The target was an ArnR1-like winged helix-turn-helix domain-containing protein from Nitrososphaerota.

Here is its sequence: MSSSQSHRDRIYIVRDIIMKLVEYGQLNQTALVSYCGLNLKKHRNIFDKMELNGLIIKTEKSLGKRTVTVYSASQKGLEFCRTIVEPYEKLFPRSPDSNGNNIISLVDPHEYD

And here is the starting design, a 71-residue minibinder: SPFEEAARLALAFVREFKRRGISRESIRIFFFLFAQGRGGLVDEEDEEEYVEELPEEDRALVREFLRILRQ

Predicted complex (target, then binder):
């Protein structure tokens, strides 16, 4: 399995978080970190910023004496992915490791044309 | 949607950057800052730090187009 894509554009991190929440409905922070391969030390602030800006919805649930925090996708977050991230991806594609057709998508200036 | 209008304008600015010979990396940083700003993930102080690292000849136009998009 090729995992040489070690640098990940922060825009794609935001997209990955939102899309995992779409896939699962709700996830806690630990699950998001695991599914999205996040370094929690580097990205702790990202959940707070995304929630503050309405890209994800933070819900606190009471579970006995504990409070459990979960996240879900918002309509604003979905729109951000579709209208902002999608054009960015077309201009500056990351490696298509899940689908093969652009196997080695070296970032190519011709996509600006 | 306000995201769609902003994205169309940002793409028009990318075409103008290409026409003026702005470097590909400066165009990437421009769109990265635009997208991060729309997500609330970078503020104006952080944005200026990125712009100051661009080639001198690219800075003014990148700065101006980002300013327009913030409105």
């Amino acid at each position: 399995m090729s995992s040489s894509q070690s640098h990940r554009d922060r825009i794609y991190i935001v997209r990955d978080i939102i899309m995992k929440l779409v896939e699962y409905g709700q996830l806690n922070q630990t699950a998001l970190v695991s599914y999205c391969g996040l370094n929690l030390k580097k990205h702790r602030n990202i959940f707070d910023k995304m929630e503050l800006n309405g890209l994800i919805i933070k819900t606190e649930k009471s579970l006995g004496k504990r409070t459990v925090t979960v996240y879900s996708a918002s309509q604003k977050g979905l729109e951000f992915c579709r209208t902002i991230v999608e054009p960015y991806e077309k201009l500056f594609p990351r490696s298509p490791d899940s689908n093969g057709n652009n196997i080695i998508s070296l970032v190519d200036p011709h996509e600006y044309d | 949607s306000p995201f769609e209008e902003a994205a169309r304008l940002a793409l028009a600015f990318v075409r103008e950057f290409k026409r003026r010979g702005i470097s590909r990396e400066s165009i990437r940083i421009f769109f990265f800052l635009f997208a991060q700003g729309r997500g609330g993930l970078v503020d104006e102080e952080d944005e200026e730090e990125y712009v100051e690292e661009l080639p001198e000849e690219d800075r003014a136009l990148v700065r101006e187009f980002l300013r327009i998009l913030r409105q």

Every structure and every effect on binding was predicted by computer, and none was measured.

The first mutant carried E4D and G39S. Its affinity was estimated to be lower than that of the reference, meaning the best design so far, here the starting one. On the binder's first helix, E4 had rested against target T83, which the shorter aspartate hardly reached. On the second helix, S39 gained contact with target F80 and a backbone hydrogen bond to target N53, but binder L41 lost target V14. The losses may have outweighed the gains, and neither change was kept.

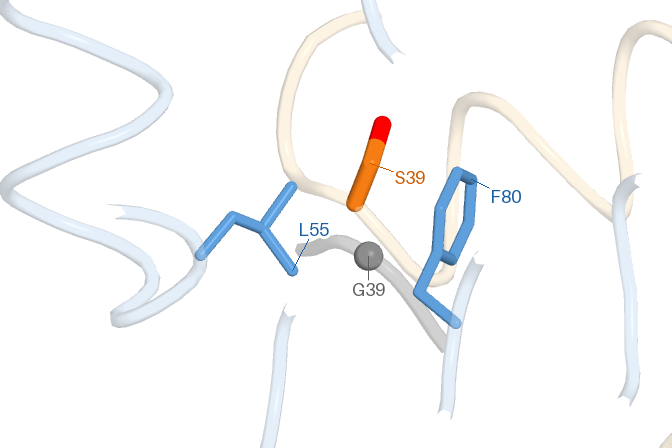
G39S beside target L55 and F80, with the old residue in gray, the new one in orange and the target's residues in blue. The close-ups each come from a single predicted structure, whose polar contacts are dashed; the text counts only contacts that most of the models share.

The next mutant, R24K with F31Y, looked in the prediction like neither a better nor a worse binder than the reference. Both sites lay on the second helix. The lysine settled against target F92, which the arginine had only grazed. F31 had contacted target Y88 and L91; the tyrosine kept Y88 and traded L91 for target I84, hydrogen-bonding to its backbone. It seemed an even exchange, and the reference stood.

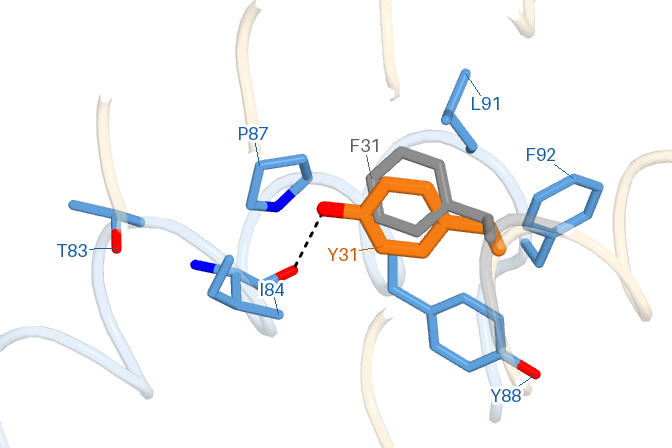
F31Y among target T83, I84, P87, Y88, L91 and F92.

Then came F31I with F32M. As far as predicted binding went, this pair was severely detrimental. The two phenylalanines had together covered target I11, Y88 and L91, whereas neither replacement held a lasting contact, and the binder shifted. Isoleucine and methionine are hydrophobic too, so this surface probably needed the breadth of a ring at one or both positions.

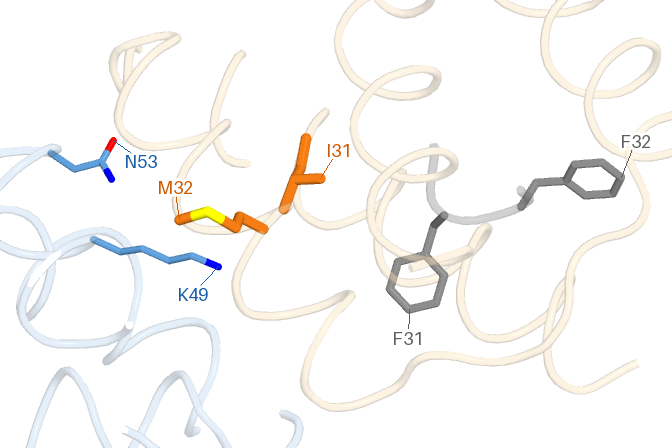
F31I and F32M near target K49 and N53, with the old binder overlaid on the new pose.

The computed effect of F34Y, judged against the reference, was a large reduction in binding. F34, on the second helix, had leaned on target I84. The mutant could not be placed reliably on the target, leaving no new contacts to interpret. Perhaps the added hydroxyl was hard to accommodate beside a nonpolar side chain.

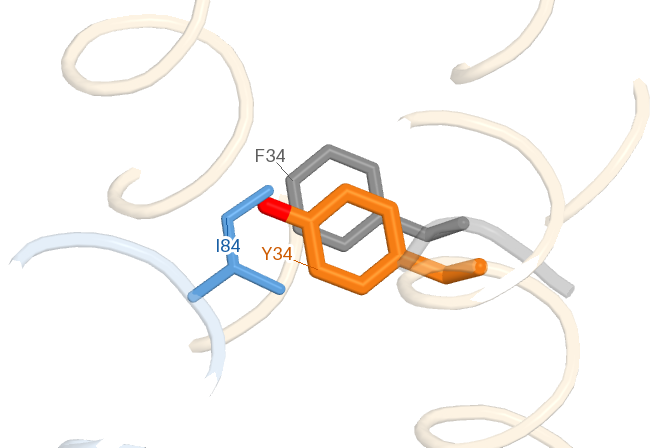
F34Y next to target I84.

Carrying E4S and F32D, the binder was predicted to bind far worse than the reference. S4 let go of target T83. D32 left target I11 and Y88 and, in a different binding arrangement, formed a salt bridge with target K49 and hydrogen bonds with K49 and N53. Those polar links apparently could not replace the lost packing, though either change may have contributed.

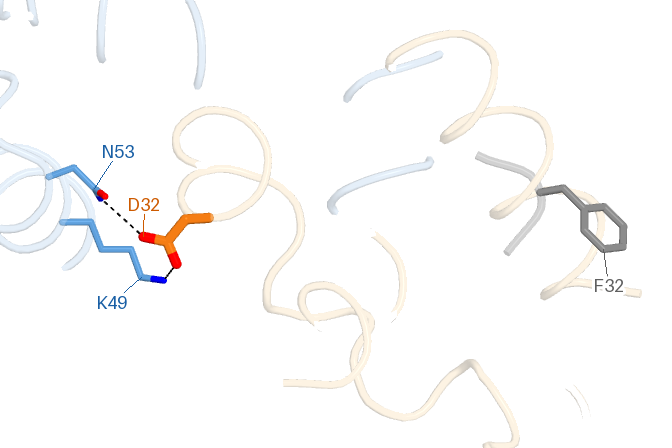
F32D with target K49 and N53, the old binder superimposed on the new pose.

Given A35Y, modelled binding dropped sharply. This alanine on the second helix had sat against target I11, and with tyrosine there no dependable complex emerged. Where a methyl group already touches the target, there may simply be no room for a ring. The starting design remained the reference.

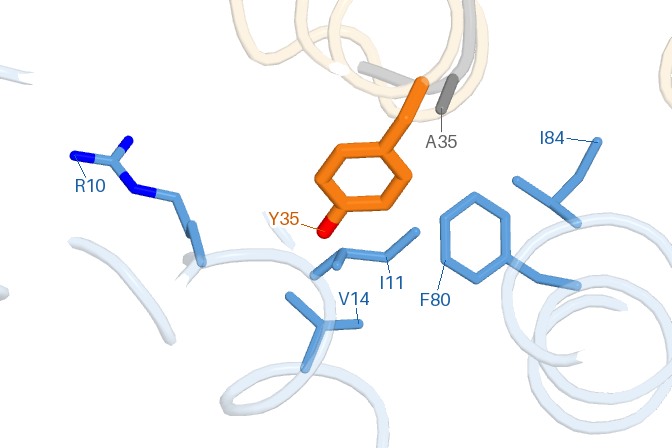
A35Y amid target R10, I11, V14, F80 and I84.

One position along, the Q36F mutant's affinity was estimated to be higher than the reference's. The glutamine had touched target R10 and I11; phenylalanine kept both and reached target V14 and I46 as well, so a nonpolar ring seemed to suit this largely hydrophobic patch better than an amide. The binder also shifted, its L41 gaining target M50 and L55, and its R24 hydrogen-bonding to the backbone of target L91. This mutant became the reference.

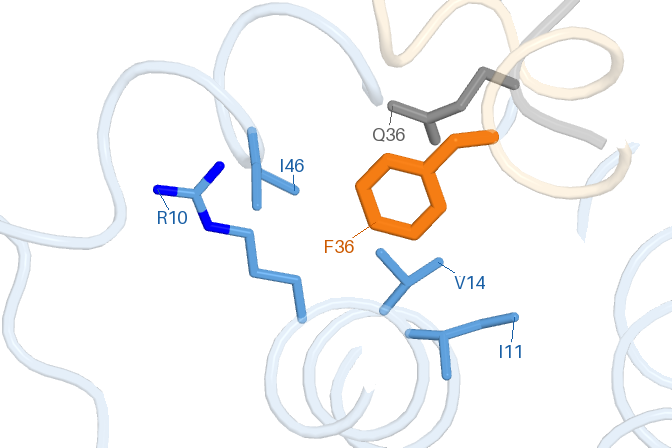
Q36F with target R10, I11, V14 and I46.

On that background, the mutant with F32L and Y50S looked, by prediction, like a much worse binder. In the new reference, binder F32 and the third helix's Y50 both lay against target H7. With both rings gone, the binder's placement became uncertain. Aromatic packing around the histidine may have mattered, but the two changes could not be separated.

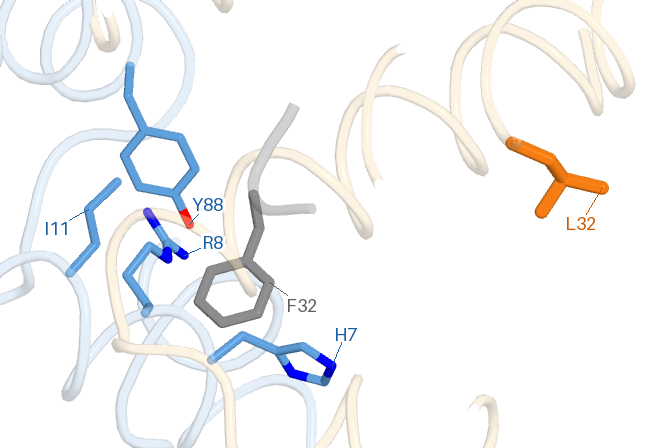
F32L near target H7, R8, I11 and Y88, with the mutant laid onto the earlier design's pose.

For binding, R38W was predicted to be strongly detrimental. Tryptophan contacted target I84 from the second helix, as the arginine had, but binder F34 lost that same isoleucine, and binder F32 lost target H7. The bulky indole may have crowded out packing that its neighbours already supplied.

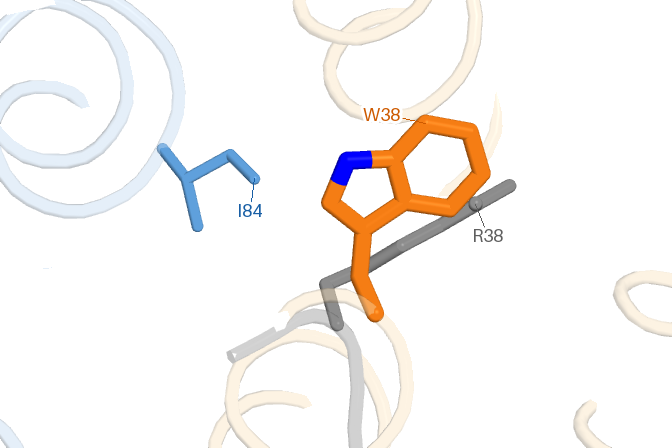
R38W beside target I84.

The expected effect of E25Y was a reduction in binding relative to the reference. E25, early in the second helix, had no consistent partner on the target. The tyrosine met target K76 and hydrogen-bonded to the backbone of target N53, but with the binder docked differently. Its new contacts thus seemed to come at the price of a better overall arrangement.

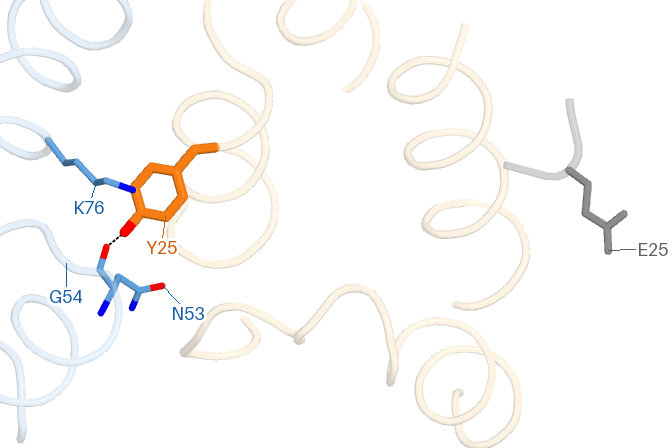
E25Y with target N53, G54 and K76, the old binder overlaid on the new pose.

Carrying F32Y, the binder was predicted to bind much like the reference. Tyrosine preserved the ring's contact with target H7 and added target I11. The hydroxyl was apparently tolerated here, but the extra contact brought no clear advantage, and the reference still carried only Q36F.

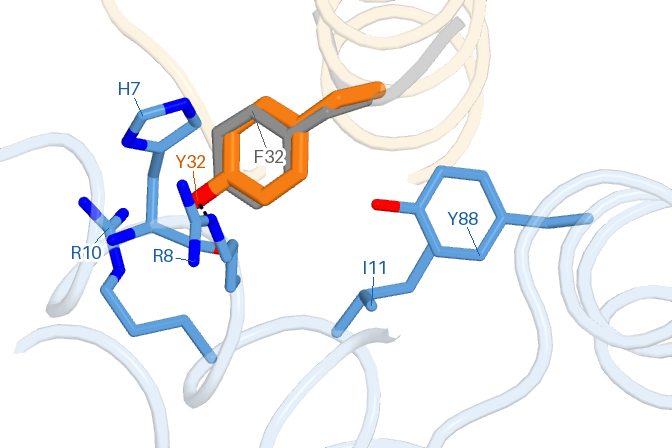
F32Y among target H7, R8, R10, I11 and Y88.

With E25F, computed binding fell steeply. Neither glutamate nor phenylalanine held on to the target, yet the binder shifted, its E4 losing a salt bridge to target R82 and its F34 losing target I84. As with tyrosine, a ring in place of this charge seemed to disturb the docking, for reasons the local contacts did not reveal.

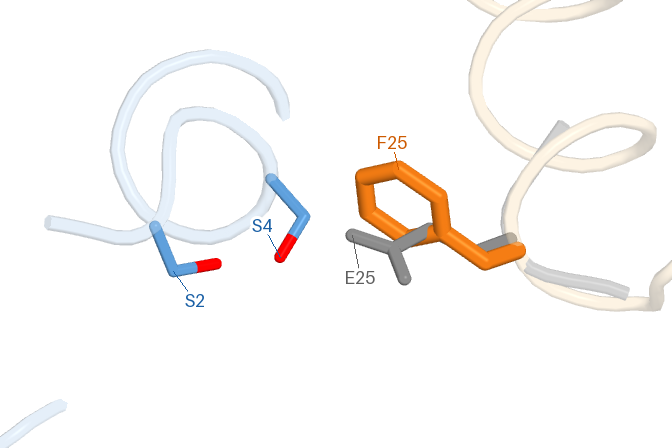
E25F near target S2 and S4.

Next were E4S and L41G, and this mutant's affinity was estimated to be far below the reference's. L41, in the loop after the second helix, had nestled among target V14, K49, M50 and L55; glycine merely brushed target L52 and N53. S4 gave up target R82 and T83 for a glancing touch on target L106, and the binder sat differently. Two separate footholds had gone at once, so neither could take all the blame.

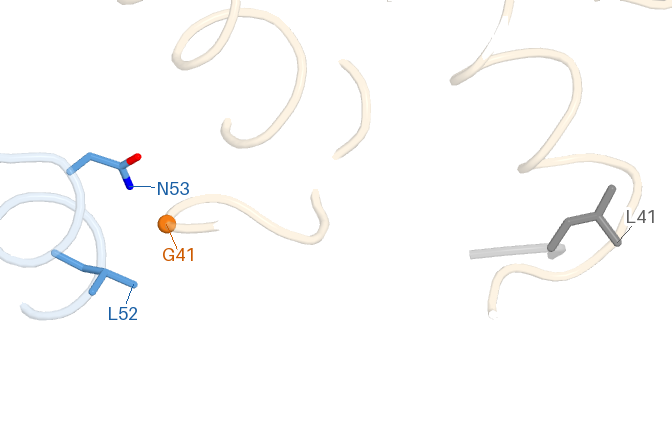
L41G near target L52 and N53, with the old binder superimposed on the new pose.

The F36D mutant looked like a far weaker binder than the reference when modelled. Where the ring had spanned target R10, I11, V14 and I46, aspartate scarcely reached R10, and the binder adopted another orientation. A nearby arginine might seem to invite an acid, but this site appeared to reward nonpolar surface instead.

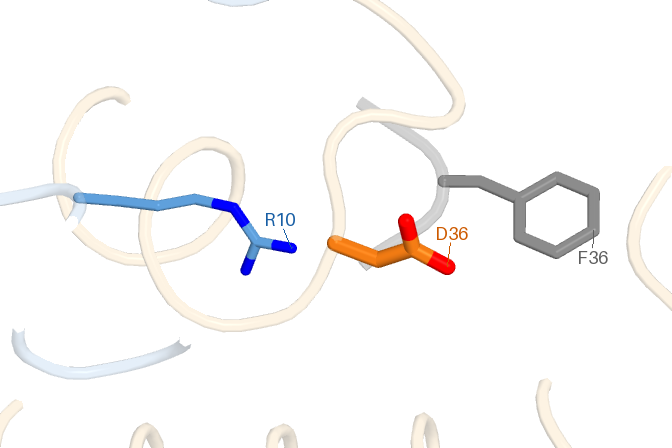
F36D and target R10, with the old binder laid over the new pose.

As for R24K together with E25F, the predicted result was highly detrimental to binding. R24 had contacted target F92 and hydrogen-bonded to the backbone of target L91; lysine lay against target P109 instead. F25 found target S4 and L106. Since E25F had already done badly alone, it was the likelier cause, and the lysine did not rescue it.

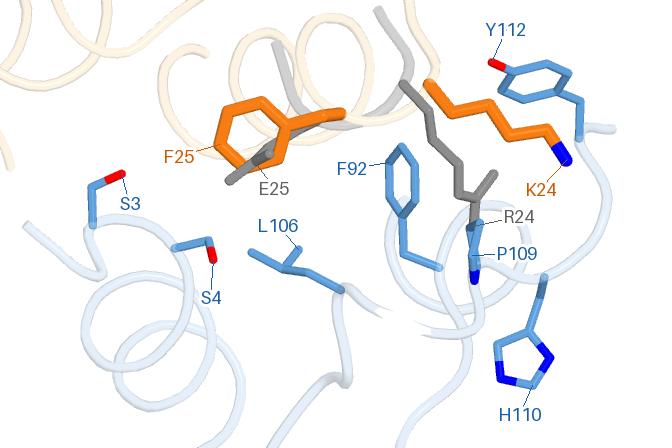
R24K and E25F with target S3, S4, F92, L106, P109, H110 and Y112.

The computed effect of F32Y with R38Q, judged against the reference, was an improvement in binding. Y32 kept target H7 and added target R10 and I11, while Q38 retained the arginine's contact with target I84. Binder F36 lost target V14. F32Y alone had been neutral, which pointed to the smaller, uncharged glutamine, acting either by itself or with the tyrosine, although its own contact did not explain the gain. Both changes entered the reference.

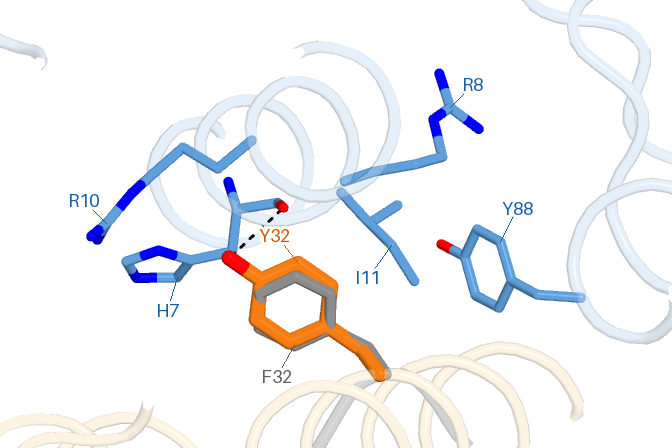
F32Y in the double mutant, with target H7, R8, R10, I11 and Y88.

Carrying Y32D and F36A, the binder was expected to bind far worse than this new reference. The two rings had covered target H7, R10, I11 and I46. In a different docking, both replacements lay against target K49, with D32 forming a salt bridge to it and a hydrogen bond to target N53. Once again, polar links seemed a poor substitute for aromatic packing, and the changes were dropped.

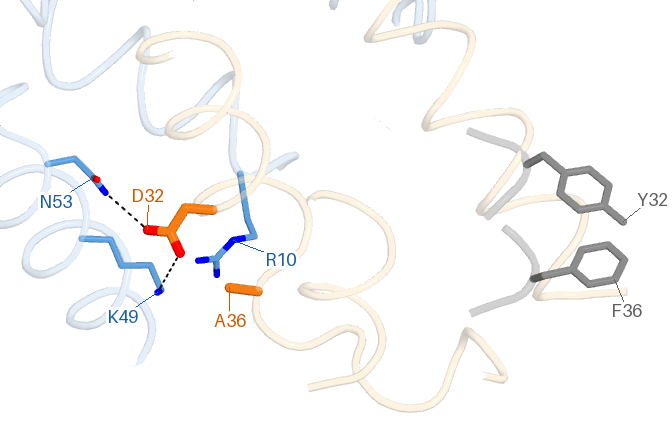
Y32D and F36A with target R10, K49 and N53, the old binder overlaid on the new pose.

So the best design overall carried F32Y, Q36F and R38Q. It was predicted to bind far better than the starting design, with a confidently modelled interface.

Here is its sequence: SPFEEAARLALAFVREFKRRGISRESIRIFFYLFAFGQGGLVDEEDEEEYVEELPEEDRALVREFLRILRQ

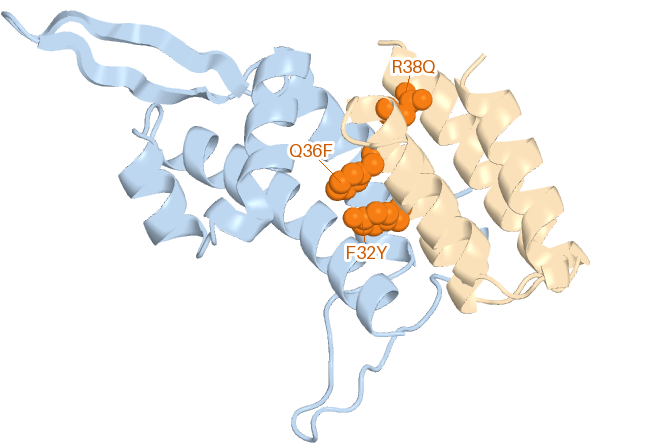
The whole final complex, with the target in pale blue, the binder in pale orange and the side chains that differ from the start as orange spheres.

What, then, did this target want? The predictions favored an aromatic face on the binder's second helix: F31 against target Y88 and L91, Y32 against target H7, R10 and I11, F34 against target I84, and F36 against target R10, I11 and I46. Phenylalanine at 36 was the clearest single gain. Tyrosine was accepted at 32, and at 31 alongside R24K, but not at 34. Position 35 did better as a small alanine, and 38 did best as glutamine, in company with Y32.

Around that core, the favored design set binder L41 against target V14, K49, M50 and L55, and binder Y50 against target H7. Binder F3 and E4 leaned on the target helix bearing T83. Binder R15 and D43 made salt bridges to target D113 and K49, respectively, though neither was varied.

The predictions argued against bulky rings at binder positions 35 and 38, aromatics in place of E25, and aspartate at 36. They also disfavored every combination that removed a ring from 31 or 32, or shortened E4 or L41. Above all, they favored extending the existing hydrophobic interface over trading it for a few new polar contacts.